The starting design is a nanobody (VHH) that sits against a largely helical face of a carrier domain-containing protein from a Planctomycetota bacterium, using both its CDR loops and its framework. Nothing here was measured in a lab: all structures and outcomes come from computation.

Target: MSQAIPDVVYAALAAQLGIPAADLVRRQDDGLDRLGLDSHGLMRVLLDVERALGLPSLDLDDAALESPATLVAGVAAVARGP

Starting nanobody, numbered sequentially along the chain: QVQLQESGGGLVQAGGSLRLSCAASGSIISDLDVGWYRQAPGKQRELVAHSTSSGNTVYADSVKGRFTISRDNAKNTVYLQMNSLKPEDTAVYYCNAIRRRGDGFGAPYWGQGTQVTVSS

Computed backbone of the complex, before any changes:
């Protein structure tokens, strides 16, 4: 069973923040820094998402790194490829 | 825009030492959160060391006590001192940098990588 991109991203965020994924969905527009993510946690999330999706890298821009919602959208764009 | 260039990789026998360098341009490293990552063939990229601009450091368990991340602000360069090298440390080593923004993070910048090969 393949995981949907939002599920992968929210699971990775939940693991680093200690916030249940359902709560993160409700707070999907809150800033990642406001949710308590630091740069080490950010890198852990990105590496975990790469691993879960089998991607060689995530080439995200600054706009993708604002909130859970923007991160989901940015990862989805990368996963679709060129 | 931050640009990163790694150097210092090479072939070394087990038990040896290397120091990797990551020269930064386009930003001052004191404003950056920086890290070293590595990727062996057929494996996923993994954290080796991470250093925040405020001085906090994190190391992978497999390298604790053997590797040290450091900074030289005058040279705008991040280092990874690698001691007691083992064949399992063989990988391409990448540095990255994350710009601190007033309200969050910028996207990670990555170097091109430098090969470290540890022979038994």
């Amino acid at each position: 069973m393949s995981q949907a991109i939002p599920d992968v991203v929210y699971a990775a965020l939940a693991a680093q923040l200690g916030i249940p994924a359902a709560d993160l969905v409700r707070r999907q527009d809150d800033g990642l820094d406001r949710l308590g993510l630091d740069s080490h946690g950010l890198m852990r999330v990105l590496l975990d998402v790469e691993r879960a999706l089998g991607l060689p890298s995530l080439d995200l821009d600054d706009a993708a790194l604002e909130s859970p919602a923007t991160l989901v959208a940015g990862v989805a764009a990368v996963a679709r490829g060129p | 825009q931050v640009q990163l260039q790694e150097s210092g990789g090479g072939l070394v026998q087990a038990g040896g030492s290397l120091r990797l360098s990551c020269a930064a341009s386009g930003s001052i490293i004191s404003d950056l959160d920086v890290g070293w990552y590595r990727q062996a063939p057929g494996k996923q990229r993994e954290l080796v060391a991470h250093s925040t601009s405020s001085g906090n450091t994190v190391y992978a368990d497999s390298v604790k006590g053997r590797f040290t991340i450091s900074r030289d602000n005058a040279k705008n360069t991040v280092y990874l001192q690698m001691n007691s090298l083992k064949p399992e440390d063989t990988a391409v080593y990448y540095c990255n940098a994350i710009r601190r923004r007033g309200d969050g993070f910028g996207a990670p910048y990555w170097g091109q990588g430098t090969q470290v090969t540890v022979s038994s």

Binder Y37, I98, P108 and W110 cover a hydrophobic patch formed by target M43, L46 and L47. Binder D33 and H50 hydrogen-bond to target S39, while CDR3 reaches toward the acidic target residues D33 and D62. Each variant is built on and compared with the baseline, the best design so far.

G106A adds a methyl group to a CDR3 glycine that only grazes target D62 and L65. Computed binding is about the same, and the baseline stands. Alanine brushes the same residues, so it seems to fit without adding much.

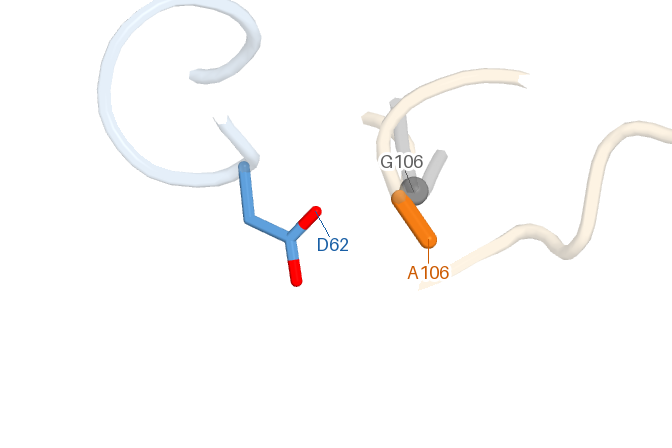
G106A beside target D62, with the old side chain in gray, the new one in orange and the target in blue. The close-ups each come from a single predicted structure, whose polar contacts are dashed; the text goes by what most predictions agree on, which may be fewer bonds.

T52I/R99S changes a CDR2 threonine lightly touching target S39 and a CDR3 arginine with no stable partner. Computed binding holds level, and neither mutation is kept. I52 rests against target D38, a charged residue that probably offers a hydrophobic side chain little, and S99 finds no partner.

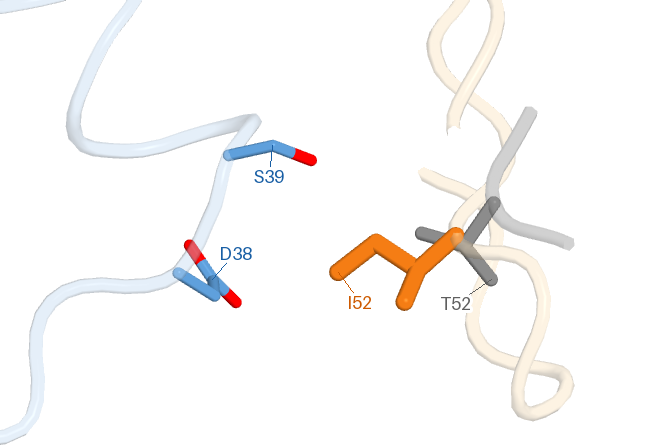
T52I with target D38 and S39.

D103N/F105Y/P108F alters CDR3, where D103 skims target D33, F105 lies against target L37, D38, S39 and L42, and P108 covers target M43 and L46. Computed binding goes down. N103 stays peripheral, Y105 adds hydrogen bonding to the target backbone, and F108 extends to target L60 and L65. However, binder R45 loses its salt bridge to target E50, suggesting that the added bulk shifts the nanobody.

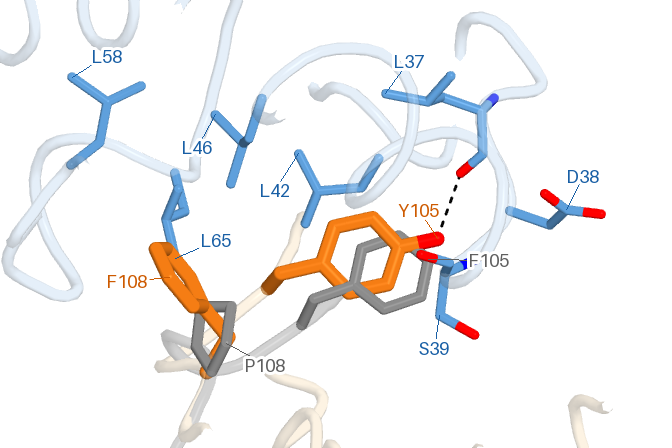
F105Y/P108F with target L37, S39, L42, L46 and L65.

D33E/F105M/P108Y replaces the same two hydrophobic residues and lengthens the CDR1 aspartate that hydrogen-bonds to target S39. Computed binding goes down sharply. No reliable pose emerges, so contacts cannot explain the loss.

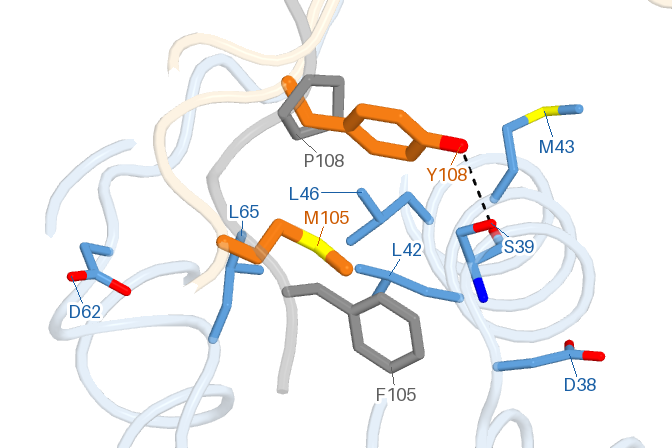
F105M/P108Y with target S39, L42, M43 and L46.

F105L alone trades the ring lying on target L37, D38, S39 and L42 for a smaller, branched side chain. Computed binding goes up, and this becomes the baseline. Leucine retains target L37, D38 and L42 and gains no partner, so its advantage may be an easier fit.

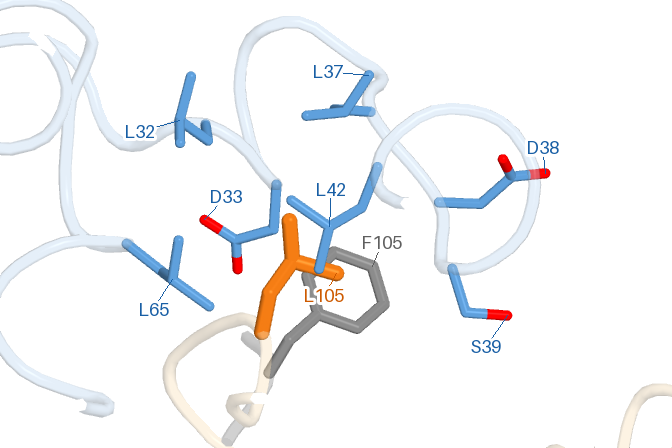
F105L with target L37, D38, S39 and L42.

R101Y/D103S/G104S changes an arginine that contacts target D62 and two CDR3 residues that scarcely reach target D33. Again computed binding goes up, and all three mutations join the baseline. Y101 hydrogen-bonds to target D62, and both serines to target D33. Neutral donors plausibly suit these carboxylates, and removing binder D103 may relieve charge repulsion, but the contributions cannot be separated.

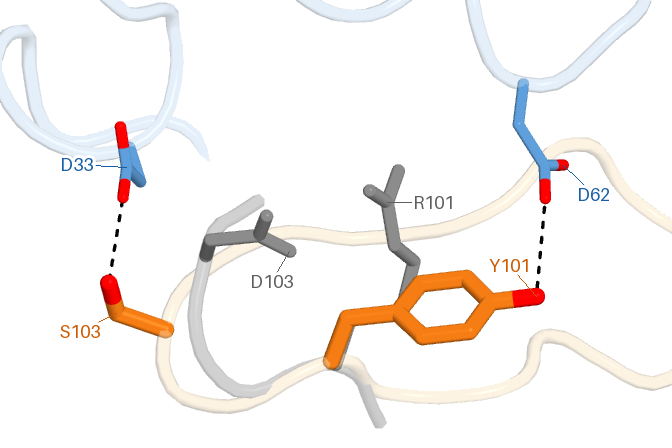
R101Y/D103S with target D33 and D62.

H50R/V58G changes two CDR2 residues that lie against target H40, with H50 also hydrogen-bonding to target S39 and the H40 backbone. Computed binding goes down. R50 still touches target H40 but makes neither hydrogen bond, and G58 loses contact. Either loss could be responsible.

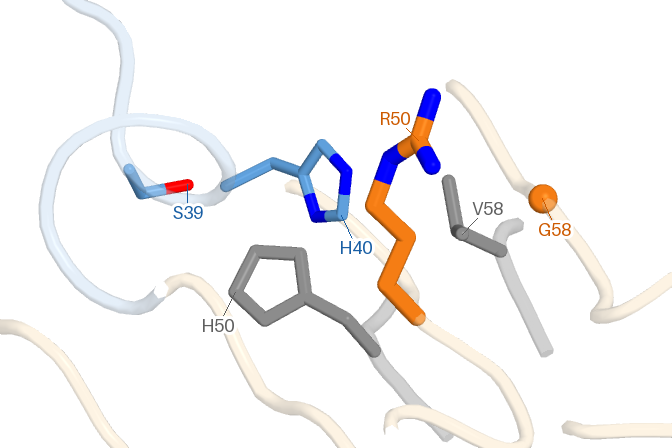
H50R/V58G with target S39 and H40.

S103P/P108A replaces a serine bonded to target D33 and the proline over target M43 and L46. Computed binding goes down steeply. Both new residues make only glancing contact. Proline has no hydroxyl to donate and alanine offers less hydrophobic surface, so CDR3 probably loosens at two points.

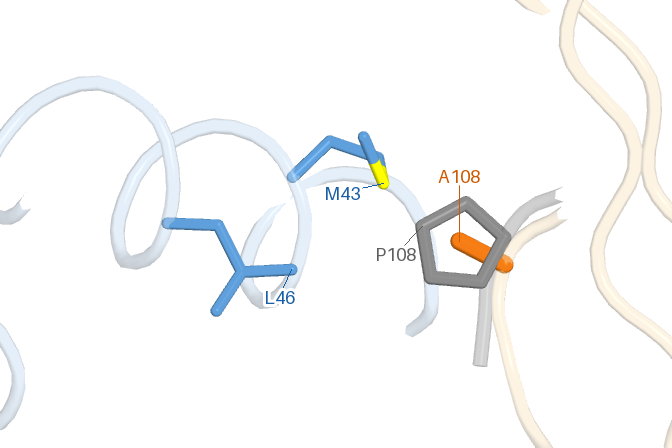
P108A with target M43 and L46.

G106L puts a large hydrophobic side chain where glycine skims target L42, D62 and L65. Here computed binding goes down. L106 presses against target D62, while binder Y101 loses its contact and hydrogen bond there. Leucine appears to crowd out the tyrosine.

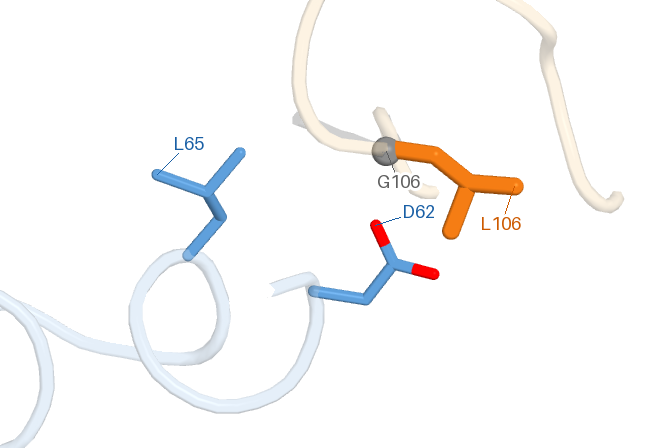
G106L with target D62 and L65.

V58E/N96I mutates the valine on target H40 and an asparagine at the base of CDR3 that just reaches target M43. Computed binding goes down by a wide margin. E58 keeps the histidine contact, and I96 meets target M43, but binder P108 and W110 lose that methionine. Disturbed packing, the new charge or both may be at fault.

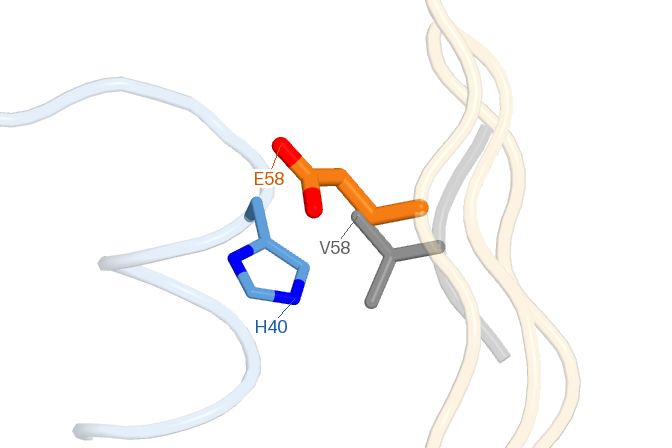
V58E with target H40.

V58I adds one carbon to the same valine beside target H40. Computed binding is essentially unchanged, so valine stays. Isoleucine makes the same contact, suggesting that either branched hydrophobic residue serves.

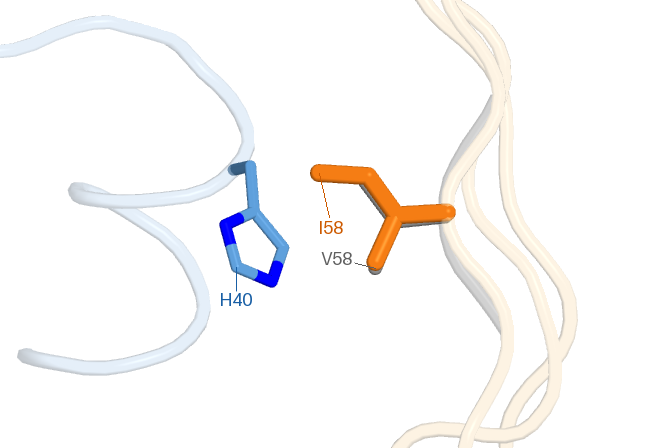
V58I with target H40.

N96H/Y101M/G106K changes the asparagine near target M43, the tyrosine bonded to target D62 and the glycine close to that aspartate. Computed binding goes down markedly. K106 contacts target D62, but M101 has no lasting partner. H96 settles on target M43, while binder Y37 loses target M43 and L47. Both the polar edge and the hydrophobic center probably suffer.

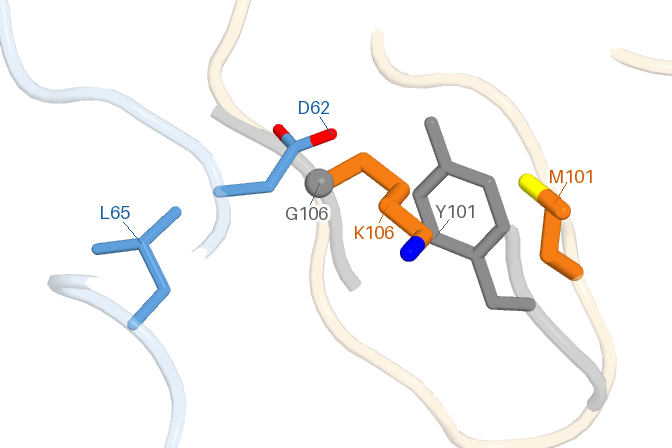
G106K/Y101M with target D62 and L65.

Y101R/S103N replaces the hydroxyl-bearing residues that bond to target D62 and D33. Computed binding goes down. Binder R101 and R99 both form salt bridges with target D62, while N103 hardly reaches target D33. The added charge pairs apparently do not make up for the lost hydroxyl contacts.

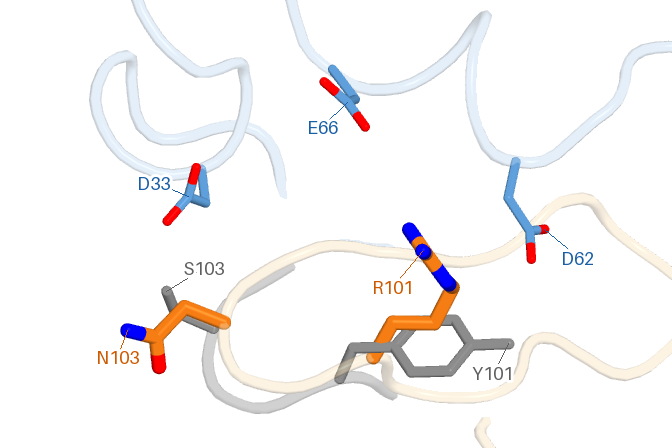
Y101R/S103N with target D33, D62 and E66.

N96M/A107F enlarges the asparagine near target M43 and a CDR3 alanine that touches target D61 and bonds through its backbone to target D62. Computed binding stays about where it was, as does the baseline. M96 lies against target M43, and F107 keeps the backbone bond while spreading over target L46, L58, D59, L60 and L65. The contacts do not explain why this brings no gain.

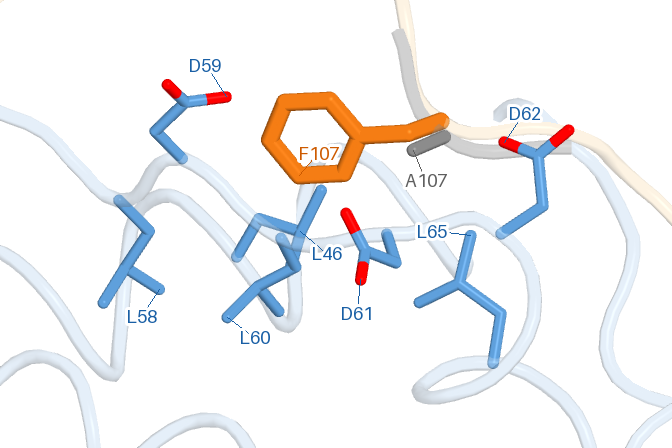
A107F with target L46, L58, L60, D62 and L65.

R100H/S104K changes a CDR3 arginine without a stable target contact and a serine hydrogen-bonded to target D33. Computed binding goes up, and both mutations enter the baseline. H100 remains unengaged, while K104 forms salt bridges with target D33 and E66. A long, positive side chain spanning two acids is the likely reason, although the lysine is not tested alone.

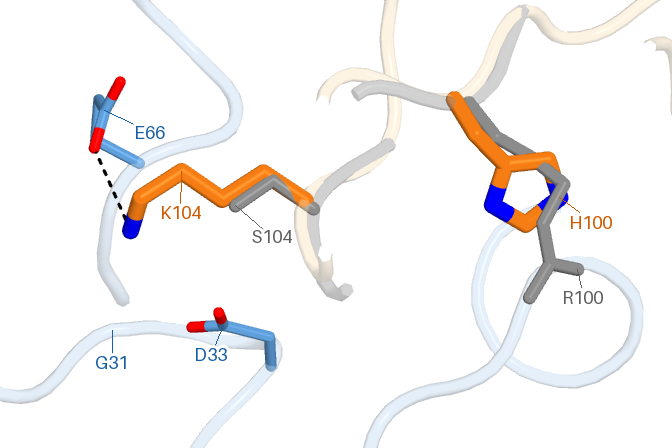
S104K/R100H with target G31, D33 and E66.

N96F/K104S places a ring where asparagine grazes target M43 and shortens the lysine paired with target D33 and E66. Computed binding goes down a long way. S104 cannot make the salt bridges, and as F96 meets target M43, binder Y37 loses target M43 and L47. Lost charge pairing and crowding may both contribute.

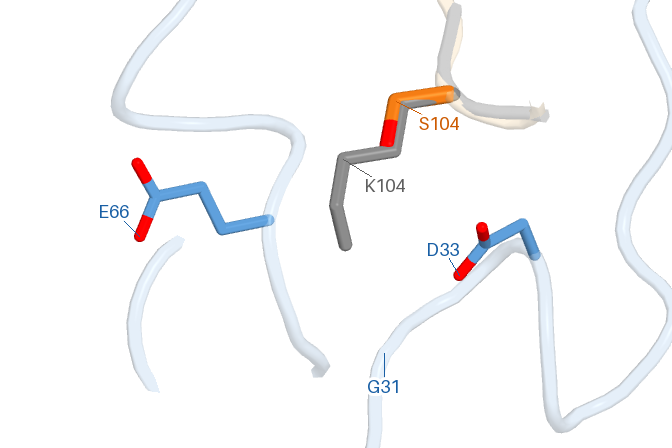
K104S with target G31, D33 and E66.

G106R brings a positive charge to the glycine position bordering target L42, D62 and L65. Computed binding goes down. R106 forms a salt bridge with target D62, but binder Y101 loses that residue and binder R45 loses its bridge to target E50. As with leucine, a large side chain here seems to displace more than it supplies.

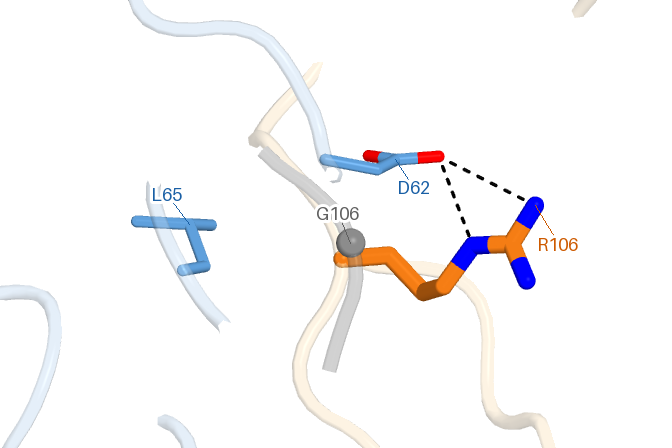
G106R with target D62 and L65.

D33G/L105R removes the binder aspartate bonded to target S39 and replaces the leucine on target D38, S39 and L42. Computed binding goes down heavily. G33 and R105 make only faint contacts, and binder Y101 and S103 lose their hydrogen bonds. Arginine probably suits this partly hydrophobic site poorly, though the missing CDR1 bond may matter too.

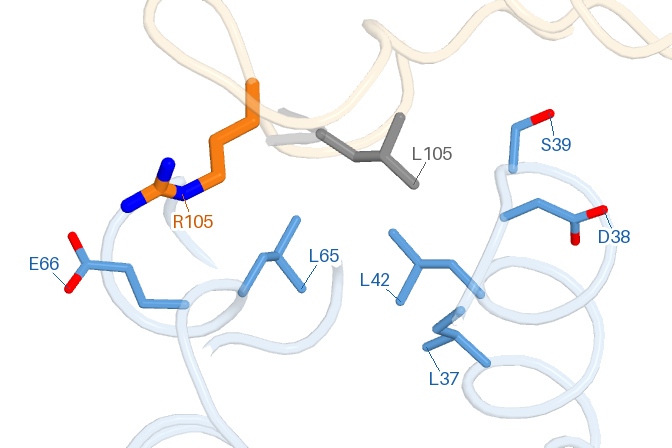
L105R with target L37, D38, S39, L42 and L65.

The best design overall carries R100H/R101Y/D103S/G104K/F105L, all in CDR3, and its predicted binding is far better than that of the start.

Final sequence: QVQLQESGGGLVQAGGSLRLSCAASGSIISDLDVGWYRQAPGKQRELVAHSTSSGNTVYADSVKGRFTISRDNAKNTVYLQMNSLKPEDTAVYYCNAIRHYGSKLGAPYWGQGTQVTVSS

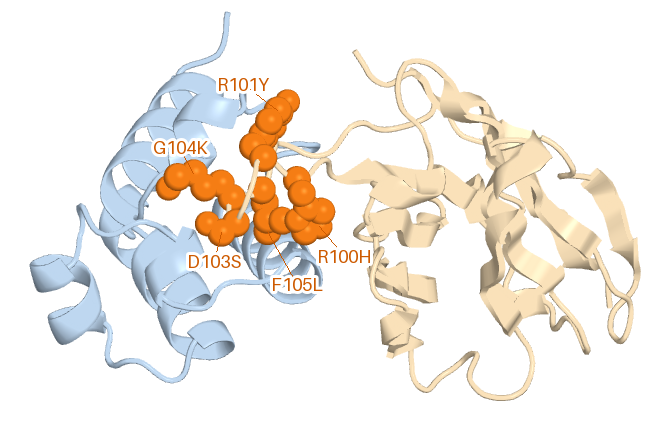
The final complex, with the target in pale blue, the binder in pale orange and the side chains that differ from the start as orange spheres.

The predictions favor a binder that covers target M43, L46 and L47 with Y37, I98, P108 and W110, and holds target S39 and H40 with hydrogen bonds from binder D33 and H50 plus valine or isoleucine at 58. Leucine is preferred over phenylalanine at binder position 105, against target L42. Along the acidic edge, the favored combination is tyrosine at 101 for target D62, serine at 103 for target D33, and lysine at 104 between target D33 and E66.

The predictions also favor keeping binder position 106 small, since large residues there compete with Y101. Position 96 calls for caution: isoleucine, histidine and phenylalanine each appear, alongside other mutations, in variants that lose existing packing on target M43, whereas the variant with flexible methionine is tolerated. On this surface, avoid buying a new contact at the cost of an established one.